The target is the protein component of ribonuclease P from Bacteroidales, part of the enzyme that trims the 5′ end of precursor tRNAs.

Target sequence: MRNFSLKKNERLRSKNDIDKLFTSGESFVIYPFRIVYKFSDSNSSSKASILISIPKKRFKRAVKRNLLRRRTREAYRLNKDTLLHNLPNNHTLNIAFLYISNELHDYSVIEKKMKELLVRLNKEINLTDTDTKTDKI

The binder is a helical minibinder of 79 residues, starting from this sequence: NIFEEYADYLLEEKGYSPKEAIKILKEIYKPYIRILGDKYFKSEEEDEYSENFNKFMDAVLKFMTELEEAIKKLKEEIQ

In silico complex, binder last:
């Protein structure tokens, strides 16, 4: 059964988890996104938690930033089950979607790339031995 | 770029190898992220729409980019 809702516990808001994400997380780029991800050390009720960042320096107008956030969130909501089915139940995957483009991409482009990045992310978490990864920030 | 400046200090004044300098830069990066969080992201009420959260994320992206640039230059010196 597909689950299209994005509940409060699927939103990454913990200061400690955000700090660990950006100090110890793994990353890759699938334009127009840079993805940073890390499994949480803490117990959580969700399989994944996300945050979306649209840089103010690239988009000075809040209406454009909010539009891109909504498009990105919607694309994730509609496609997240392909990732969530493969996640363990005892660890939350924290994910940041960092928008690195100066272009205001429409929804179809964002959704296409969201599907691609979720496939890549699923591959990375299934193939990853964290002891052998060296590309941490 | 403060990471490039500190890398030069580590190589020239402290005599570290490029590989050792990379390790040191990665450890210094962590407290900068923590300081940014303390400055801009003070509560769970901050979210992706708040001005403080956006300032935090803009600064994080800046430091991530600068660190990656410094590491790239150091890796070139290993070769």
């Amino acid at each position: 059964m597909r689950n299209f809702s994005l509940k409060k516990n699927e939103r990454l808001r913990s200061k400690n988890d955000i700090d660990k994400l950006f100090t110890s997380g793994e990353s890759f780029v699938i334009y127009p996104f840079r993805i940073v991800y890390k499994f949480s050390d803490s117990n959580s009720s969700s399989k994944a938690s996300i945050l979306i960042s649209i840089p103010k320096k690239r988009f000075k107008r809040a209406v454009k930033r909010n539009l891109l956030r909504r498009r990105t969130r919607e694309a994730y909501r509609l496609n997240k089950d392909t990732l969530l089915h493969n996640l363990p139940n005892n660890h939350t995957l924290n994910i940041a979607f960092l928008y690195i483009s100066n272009e205001l991409h429409d929804y179809s482009v964002i959704e296409k790339k969201m599907k691609e990045l979720l496939v890549r992310l699923n591959k990375e978490i299934n193939l990853t031995d964290t002891d052998t990864k060296t590309d941490k920030i | 770029n403060i990471f490039e400046e500190y890398a030069d200090y580590l190589l020239e004044e402290k005599g570290y190898s490029p590989k050792e300098a990379i390790k040191i830069l990665k450890e210094i990066y962590k407290p900068y992220i923590r300081i940014l969080g303390d400055k801009y992201f003070k509560s769970e009420e901050e979210d992706e729409y708040s001005e403080n959260f956006n300032k935090f994320m803009d600064a994080v992206l800046k430091f991530m980019t600068e660190l990656e640039e410094a590491i790239k230059k150091l890796k070139e010196e290993i070769q």

The site combines a hydrophobic patch, including target Ile18, Phe22 and Leu51, with a basic rim that includes Arg13, Lys15, Lys56 and Arg69. The binder covers it with its second and third helices and the loop between them. Every structure and every effect on binding described here is a computational prediction, not a measurement.

Each variant is built on, and compared with, the best design so far, called the working design. Substitutions always refer to the binder.

## Glu51Lys

Glu51, in helix 3, only grazes target Lys56. With lysine here, the binder is predicted to bind much more weakly, and no reliable pose emerges. A likely reason is that the substitution removes a negative charge beside a basic part of the target and puts a positive one in its place.

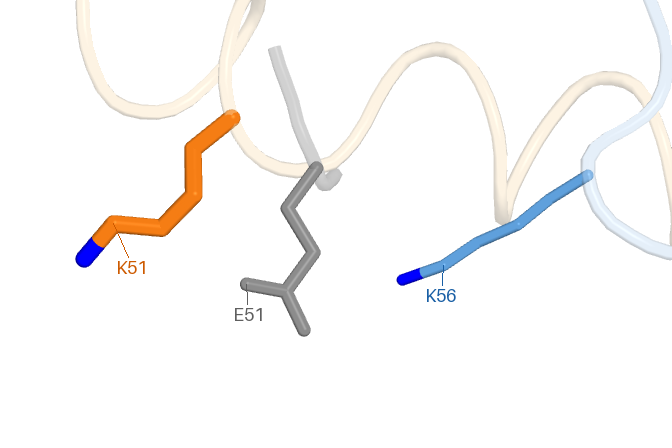
Glu51Lys laid onto the working design's pose near target Lys56, with the old side chain gray, the new one orange and target residues blue. The close-ups each come from a single predicted structure, whose polar contacts are dashed; the text follows the consensus of the predictions, so the two can differ.

## Val60Phe

Val60, in helix 3, rests against target Phe22. Phenylalanine leaves predicted binding about the same. The ring keeps Phe22 and reaches target Val36 and Leu98, but the pose shifts, and binder Tyr29 and Lys30 lose their contacts with Phe22 and Thr23. The gains and losses may cancel.

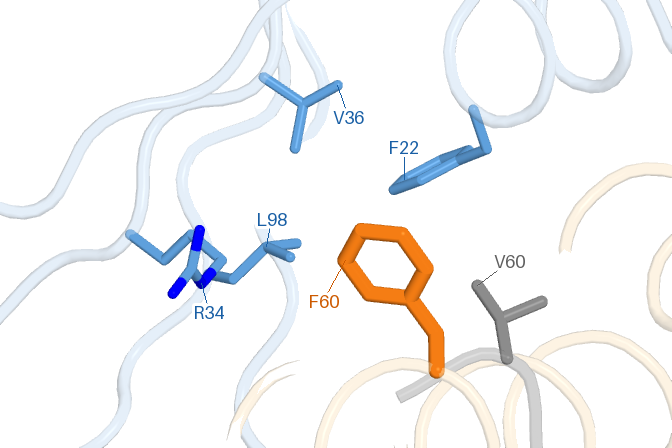
Val60Phe with target Phe22, Arg34, Val36 and Leu98.

## Lys30Arg

Lys30, in helix 2, lies against target Thr23. The arginine variant is predicted to bind about as tightly. It packs on the same threonine, as one might expect when one long, basic side chain replaces another.

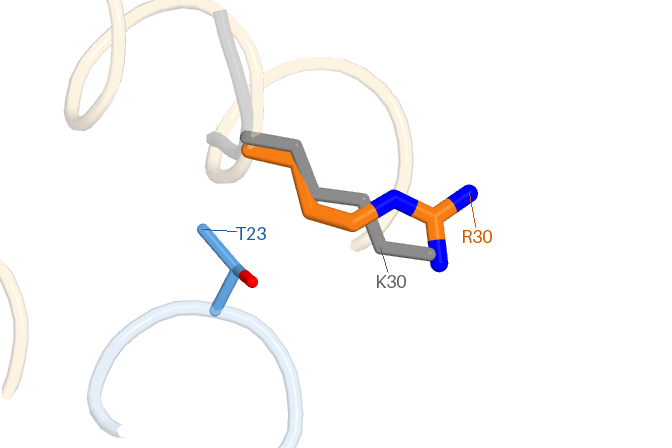
Lys30Arg beside target Thr23.

## Asp58Glu

Asp58, in helix 3, hydrogen bonds to the backbone of target Lys56. Lengthening it makes no real difference to predicted binding. Glutamate packs against target Pro55 and Lys56 and hydrogen bonds to the backbone of Lys56 and Lys57, so a longer list of contacts need not mean a better design.

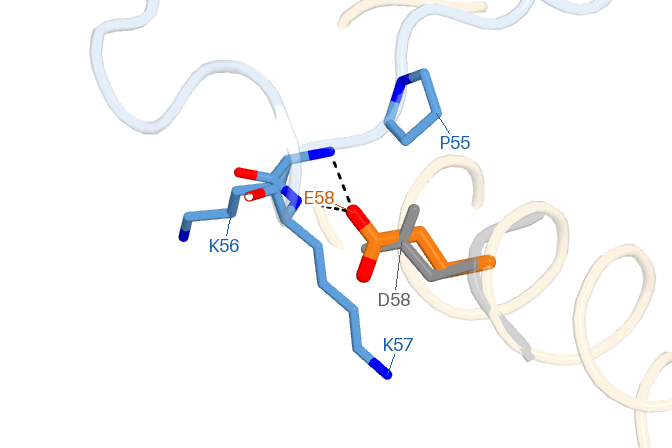
Asp58Glu with target Pro55, Lys56 and Lys57.

## Val60Met

Methionine now replaces the valine that sits on target Phe22. This variant is predicted to bind more weakly, and it has no dependable pose. Size alone is a poor explanation, since phenylalanine is tolerated. The flexible chain may be harder to hold in place than a compact branch or a rigid ring.

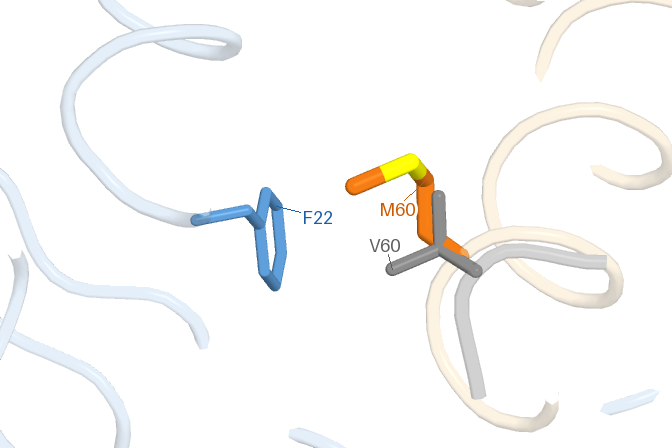
Val60Met near target Phe22.

## Asp58Ser

Serine takes the place of the aspartate that bonds to the backbone of target Lys56. Predicted binding is essentially unchanged. Serine makes no lasting contact with the target, which suggests that the hydrogen bond contributes little in this design.

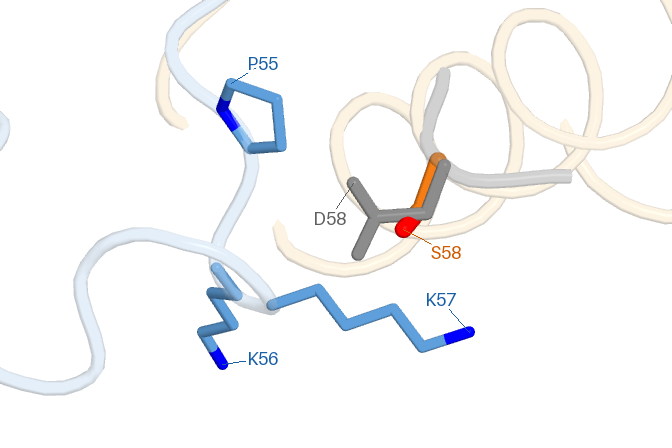
Asp58Ser with target Pro55, Lys56 and Lys57.

## Lys30His

Here histidine replaces the lysine lying on target Thr23. The variant is predicted to bind neither more tightly nor more weakly. Histidine keeps the packing and adds a hydrogen bond to the Thr23 backbone. The position appears tolerant, and the starting sequence remains the working design.

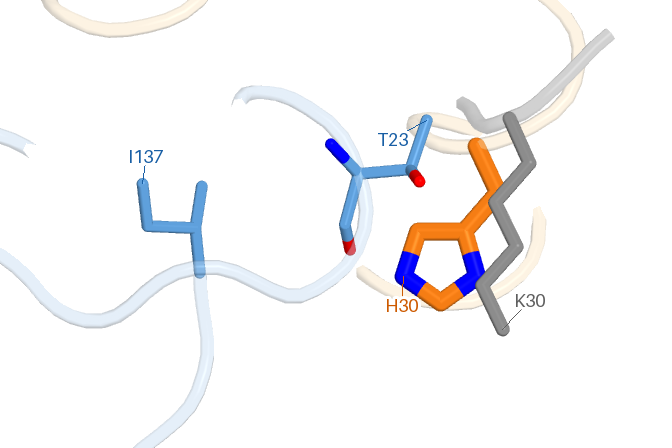
Lys30His with target Thr23 and Ile137.

## Asp47Tyr

Asp47, in the loop, forms a salt bridge with target Arg11. With tyrosine, the binder is predicted to bind more tightly. The new side chain packs against target Leu12 and Arg13 and hydrogen bonds to the Leu12 backbone. An exposed salt bridge competes with water, so a ring that buries surface and also anchors its hydroxyl is plausibly worth more. Elsewhere, binder Lys75 pairs with target Asp135, while Tyr49 loses its hydrogen bond to target Arg73. Asp47Tyr enters the working design.

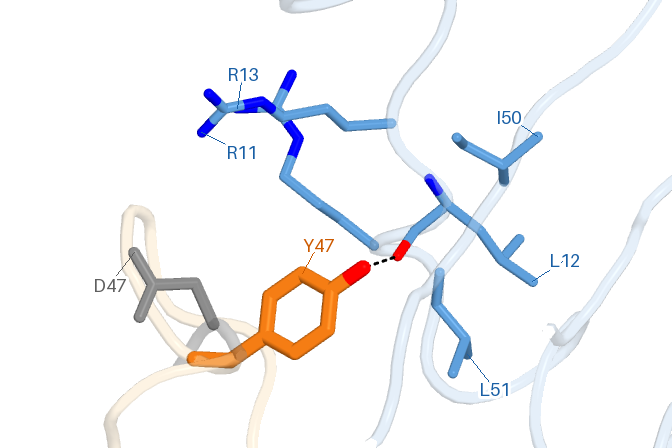
Asp47Tyr with target Arg11, Leu12, Arg13, Ile50 and Leu51.

## Glu51Gln

Glutamine keeps the shape of Glu51, seen earlier at the edge of target Lys56, but removes its charge. The result is a binder predicted to bind far more weakly, with no trustworthy pose. Since both neutral and positive replacements fare badly, the negative charge itself probably matters, more than its slight contact would suggest.

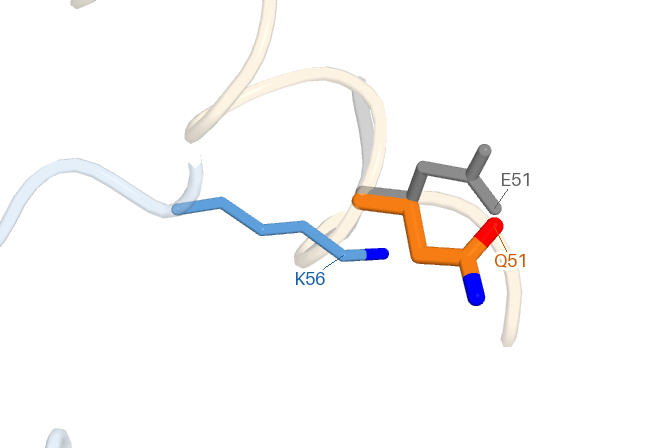
Glu51Gln laid onto the working design's pose near target Lys56.

## Tyr29Ile + Leu67Met

Tyr29, in helix 2, hydrogen bonds to the backbone of target Phe22 and packs on Ile137. Leu67, in helix 3, has no regular target contact. Together, the substitutions are predicted to make the design bind more weakly. Neither new residue engages the target steadily, and the salt bridge from binder Lys75 to Asp135 disappears. Losing the tyrosine's ring and hydroxyl is a plausible cause, but the two effects cannot be separated.

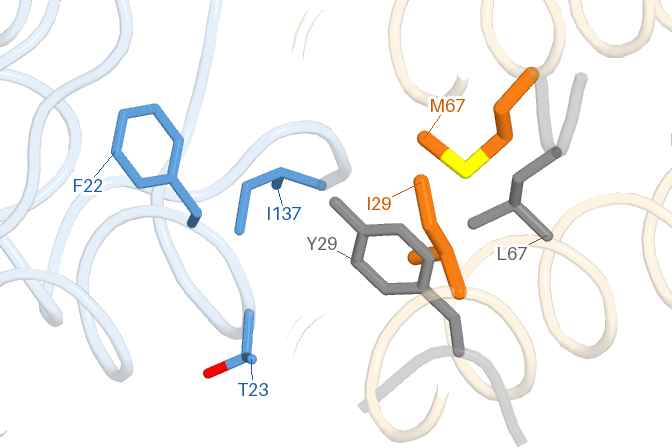
Tyr29Ile + Leu67Met with target Phe22, Thr23 and Ile137.

## Ser43Trp

Ser43, in the loop, hydrogen bonds to the backbone of target Arg13. Predicted binding holds about level with tryptophan. The ring gives up that bond and lies against target Lys15 and Ile18, while binder Glu45 gains a salt bridge with Arg13. This looks like an even trade, and the serine stays.

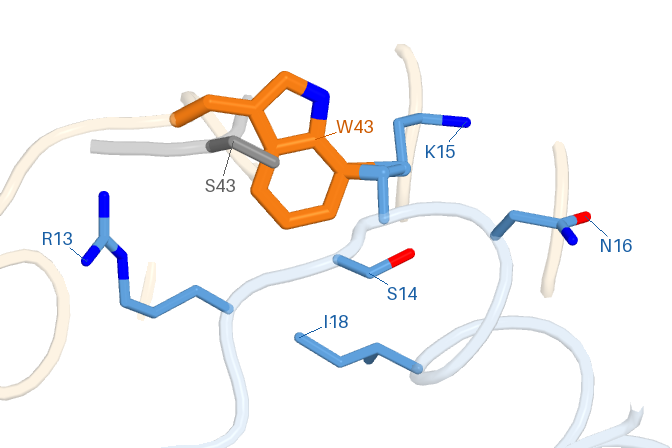
Ser43Trp with target Arg13, Ser14, Lys15, Asn16 and Ile18.

## Leu61Met + Glu68Leu

Both positions are in helix 3. Leu61 just brushes target Leu98, and Glu68 forms a salt bridge with target Arg34. The double variant is predicted to bind much more tightly.

Met61 packs on target Pro55 and Leu98, probably because its unbranched chain extends where leucine falls short. Leu68 lies against target Asp135, and binder Lys26 now bonds to the backbone of Lys136 and packs on Ile137. The binder may therefore hold the target's C-terminal tail better, even though Lys75 loses its salt bridge there. Neither substitution can be credited alone, and both are carried forward.

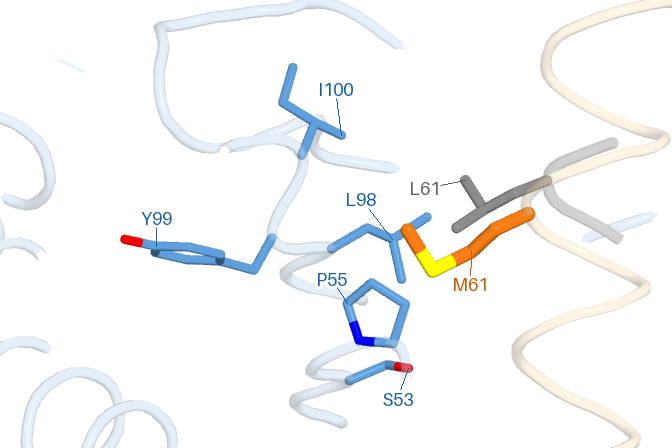
Leu61Met with target Ser53, Pro55, Leu98, Tyr99 and Ile100.

## Asn54Ile

Asn54, in helix 3, hydrogen bonds to target Arg69 in the starting design but has no steady partner in the working design. The isoleucine variant is predicted to bind much more weakly. It packs on target Lys56, while binder Lys26 and Tyr29 lose their packing on Ile137 and Phe22. A branched, nonpolar residue may sit poorly by this basic rim and disturb the fit, though the contacts do not fully explain so large a drop.

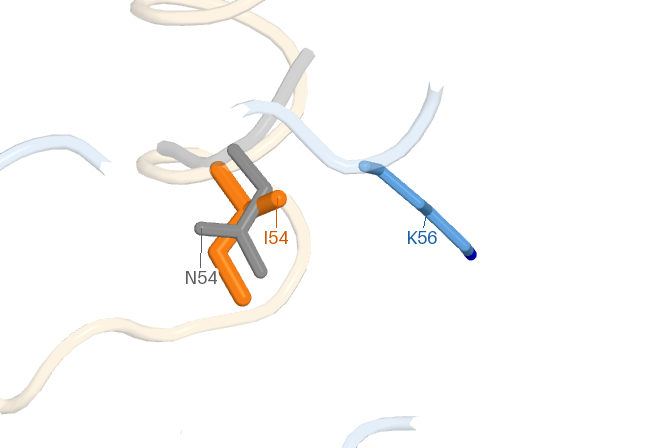
Asn54Ile beside target Lys56.

## Val60Trp + Leu68Tyr

Val60 packs on target Phe22, and Leu68 on target Asp135. With large aromatics at both positions, the design is predicted to bind far more weakly and has no reliable pose. Crowding along this face of helix 3 is a reasonable guess, but either residue or both could be responsible.

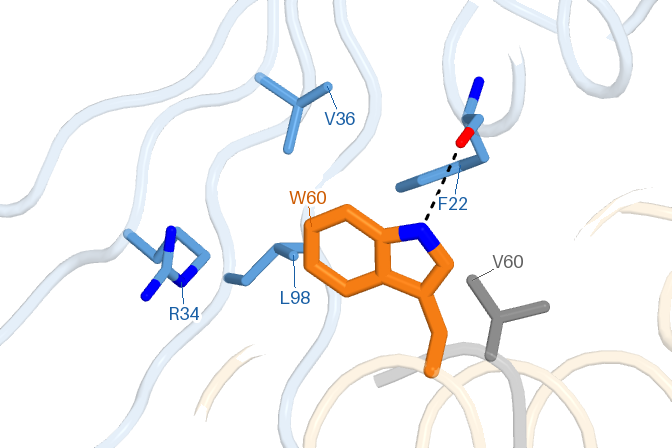
Val60Trp with target Phe22, Arg34, Val36 and Leu98.

## Glu48Asp

Glu48, in the loop, initially contacts target Arg69 and Arg73 but has no consistent target contact in the working design. Shortened by one carbon, it gives a variant predicted to bind much more weakly, again without a dependable pose. The charge is unchanged, and the contacts offer no explanation. Aspartate may favor a different loop shape.

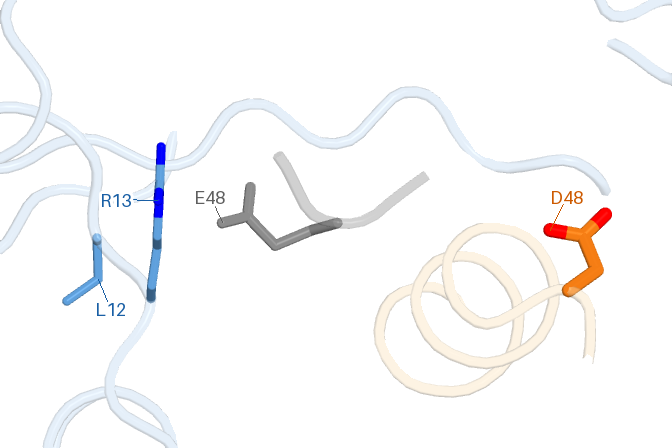
Glu48Asp laid onto the working design's pose near target Leu12 and Arg13.

## Asp58Glu in the updated design

Asp58 now packs on target Pro55 and hydrogen bonds to the backbone of Lys56 and Lys57. This time the glutamate variant is predicted to bind more weakly. It keeps Pro55 and Lys56 but loses the bond to Lys57, and binder Tyr29 no longer packs on Phe22. The same substitution is neutral in the starting design, so the interface may have settled at a spacing that suits the shorter side chain.

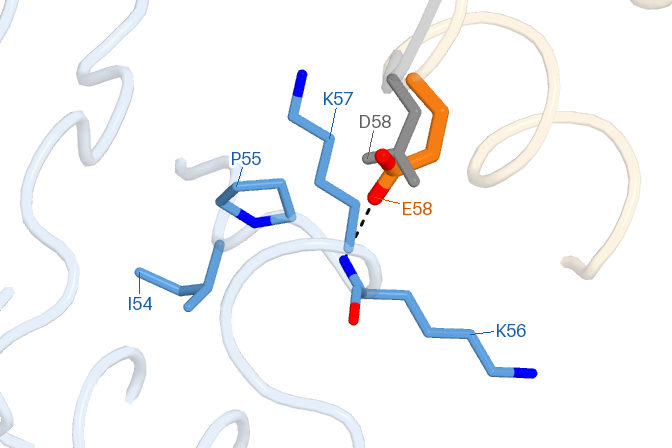
Asp58Glu with target Ile54, Pro55, Lys56 and Lys57.

## Gly37Ser

Gly37, in helix 2, is only just in contact with target Lys15. Given a serine here, the binder is predicted to bind more tightly. The hydroxyl hydrogen bonds to target Lys15 and Asp19, which a glycine has no side chain to do. That apparently outweighs two costs: binder Asp38 now sits near the like-charged Asp19, and binder Arg34 loses its salt bridge to it. Gly37Ser joins the working design.

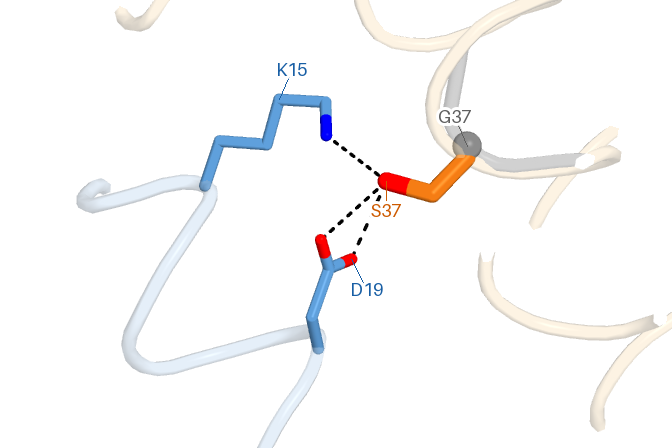
Gly37Ser with target Lys15 and Asp19.

## Glu48Asp + Leu68Glu

Glu48 now lightly touches target Ile52 and Arg69, while Leu68 packs on target Asp135 and Ile137. This pair is predicted to bind far more weakly. Asp48 makes no steady contact. Glu68 restores the original salt bridge with target Arg34, but binder Lys26 lets go of Lys136 and Ile137. That fits a role for Leu68 in holding the tail, yet Glu48Asp is very costly by itself in the previous working design and could account for the drop.

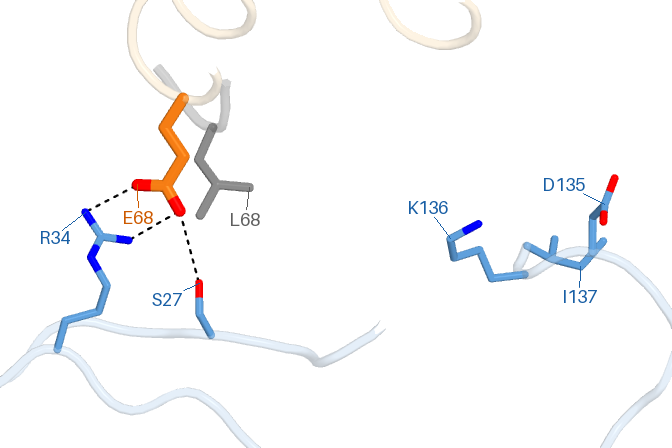
Leu68Glu with target Ser27, Arg34, Asp135, Lys136 and Ile137.

## The final design

The best design overall carries Gly37Ser + Asp47Tyr + Leu61Met + Glu68Leu. It is predicted to bind much more tightly than the starting design, and its modelled interface is a confident one.

Final sequence: NIFEEYADYLLEEKGYSPKEAIKILKEIYKPYIRILSDKYFKSEEEYEYSENFNKFMDAVMKFMTELLEAIKKLKEEIQ

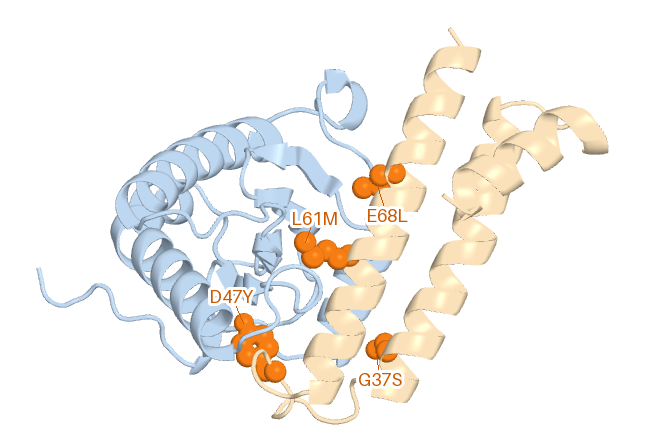
The final complex, with the target pale blue, the binder pale orange and the side chains that differ from the start as orange spheres.

## What this target wants from a binder

The predictions favor a hydrophobic face on helix 3. Binder Phe53, Phe56, Met57, Val60 and Met64 cover target Leu51, Ile18, Phe22 and Val36, although of these only position 60 is varied. The largest predicted gain comes from methionine at 61 together with leucine at 68. In the final model, Met61 reaches target Pro55, Leu98 and Ile100, and Leu68 shares the target's tail with binder Lys26 and Tyr29.

Around that core, the predictions favor tyrosine at binder position 47, against target Arg13, and a small hydroxyl at 37, between target Lys15 and Asp19. They also favor keeping glutamate at 51, which ends up in a salt bridge with target Lys56, along with Glu48, Asn54 and, in the improved interface, Asp58. Positions 30 and 43 tolerate the replacements tried, with no predicted gain.

The changes to avoid are removing the charge at 51, shortening Glu48, and placing isoleucine at 54 or methionine at 60. The pairs Tyr29Ile + Leu67Met and Val60Trp + Leu68Tyr are also disfavored. A residue with little direct contact is not necessarily free to change: several of the largest predicted losses come at just such positions.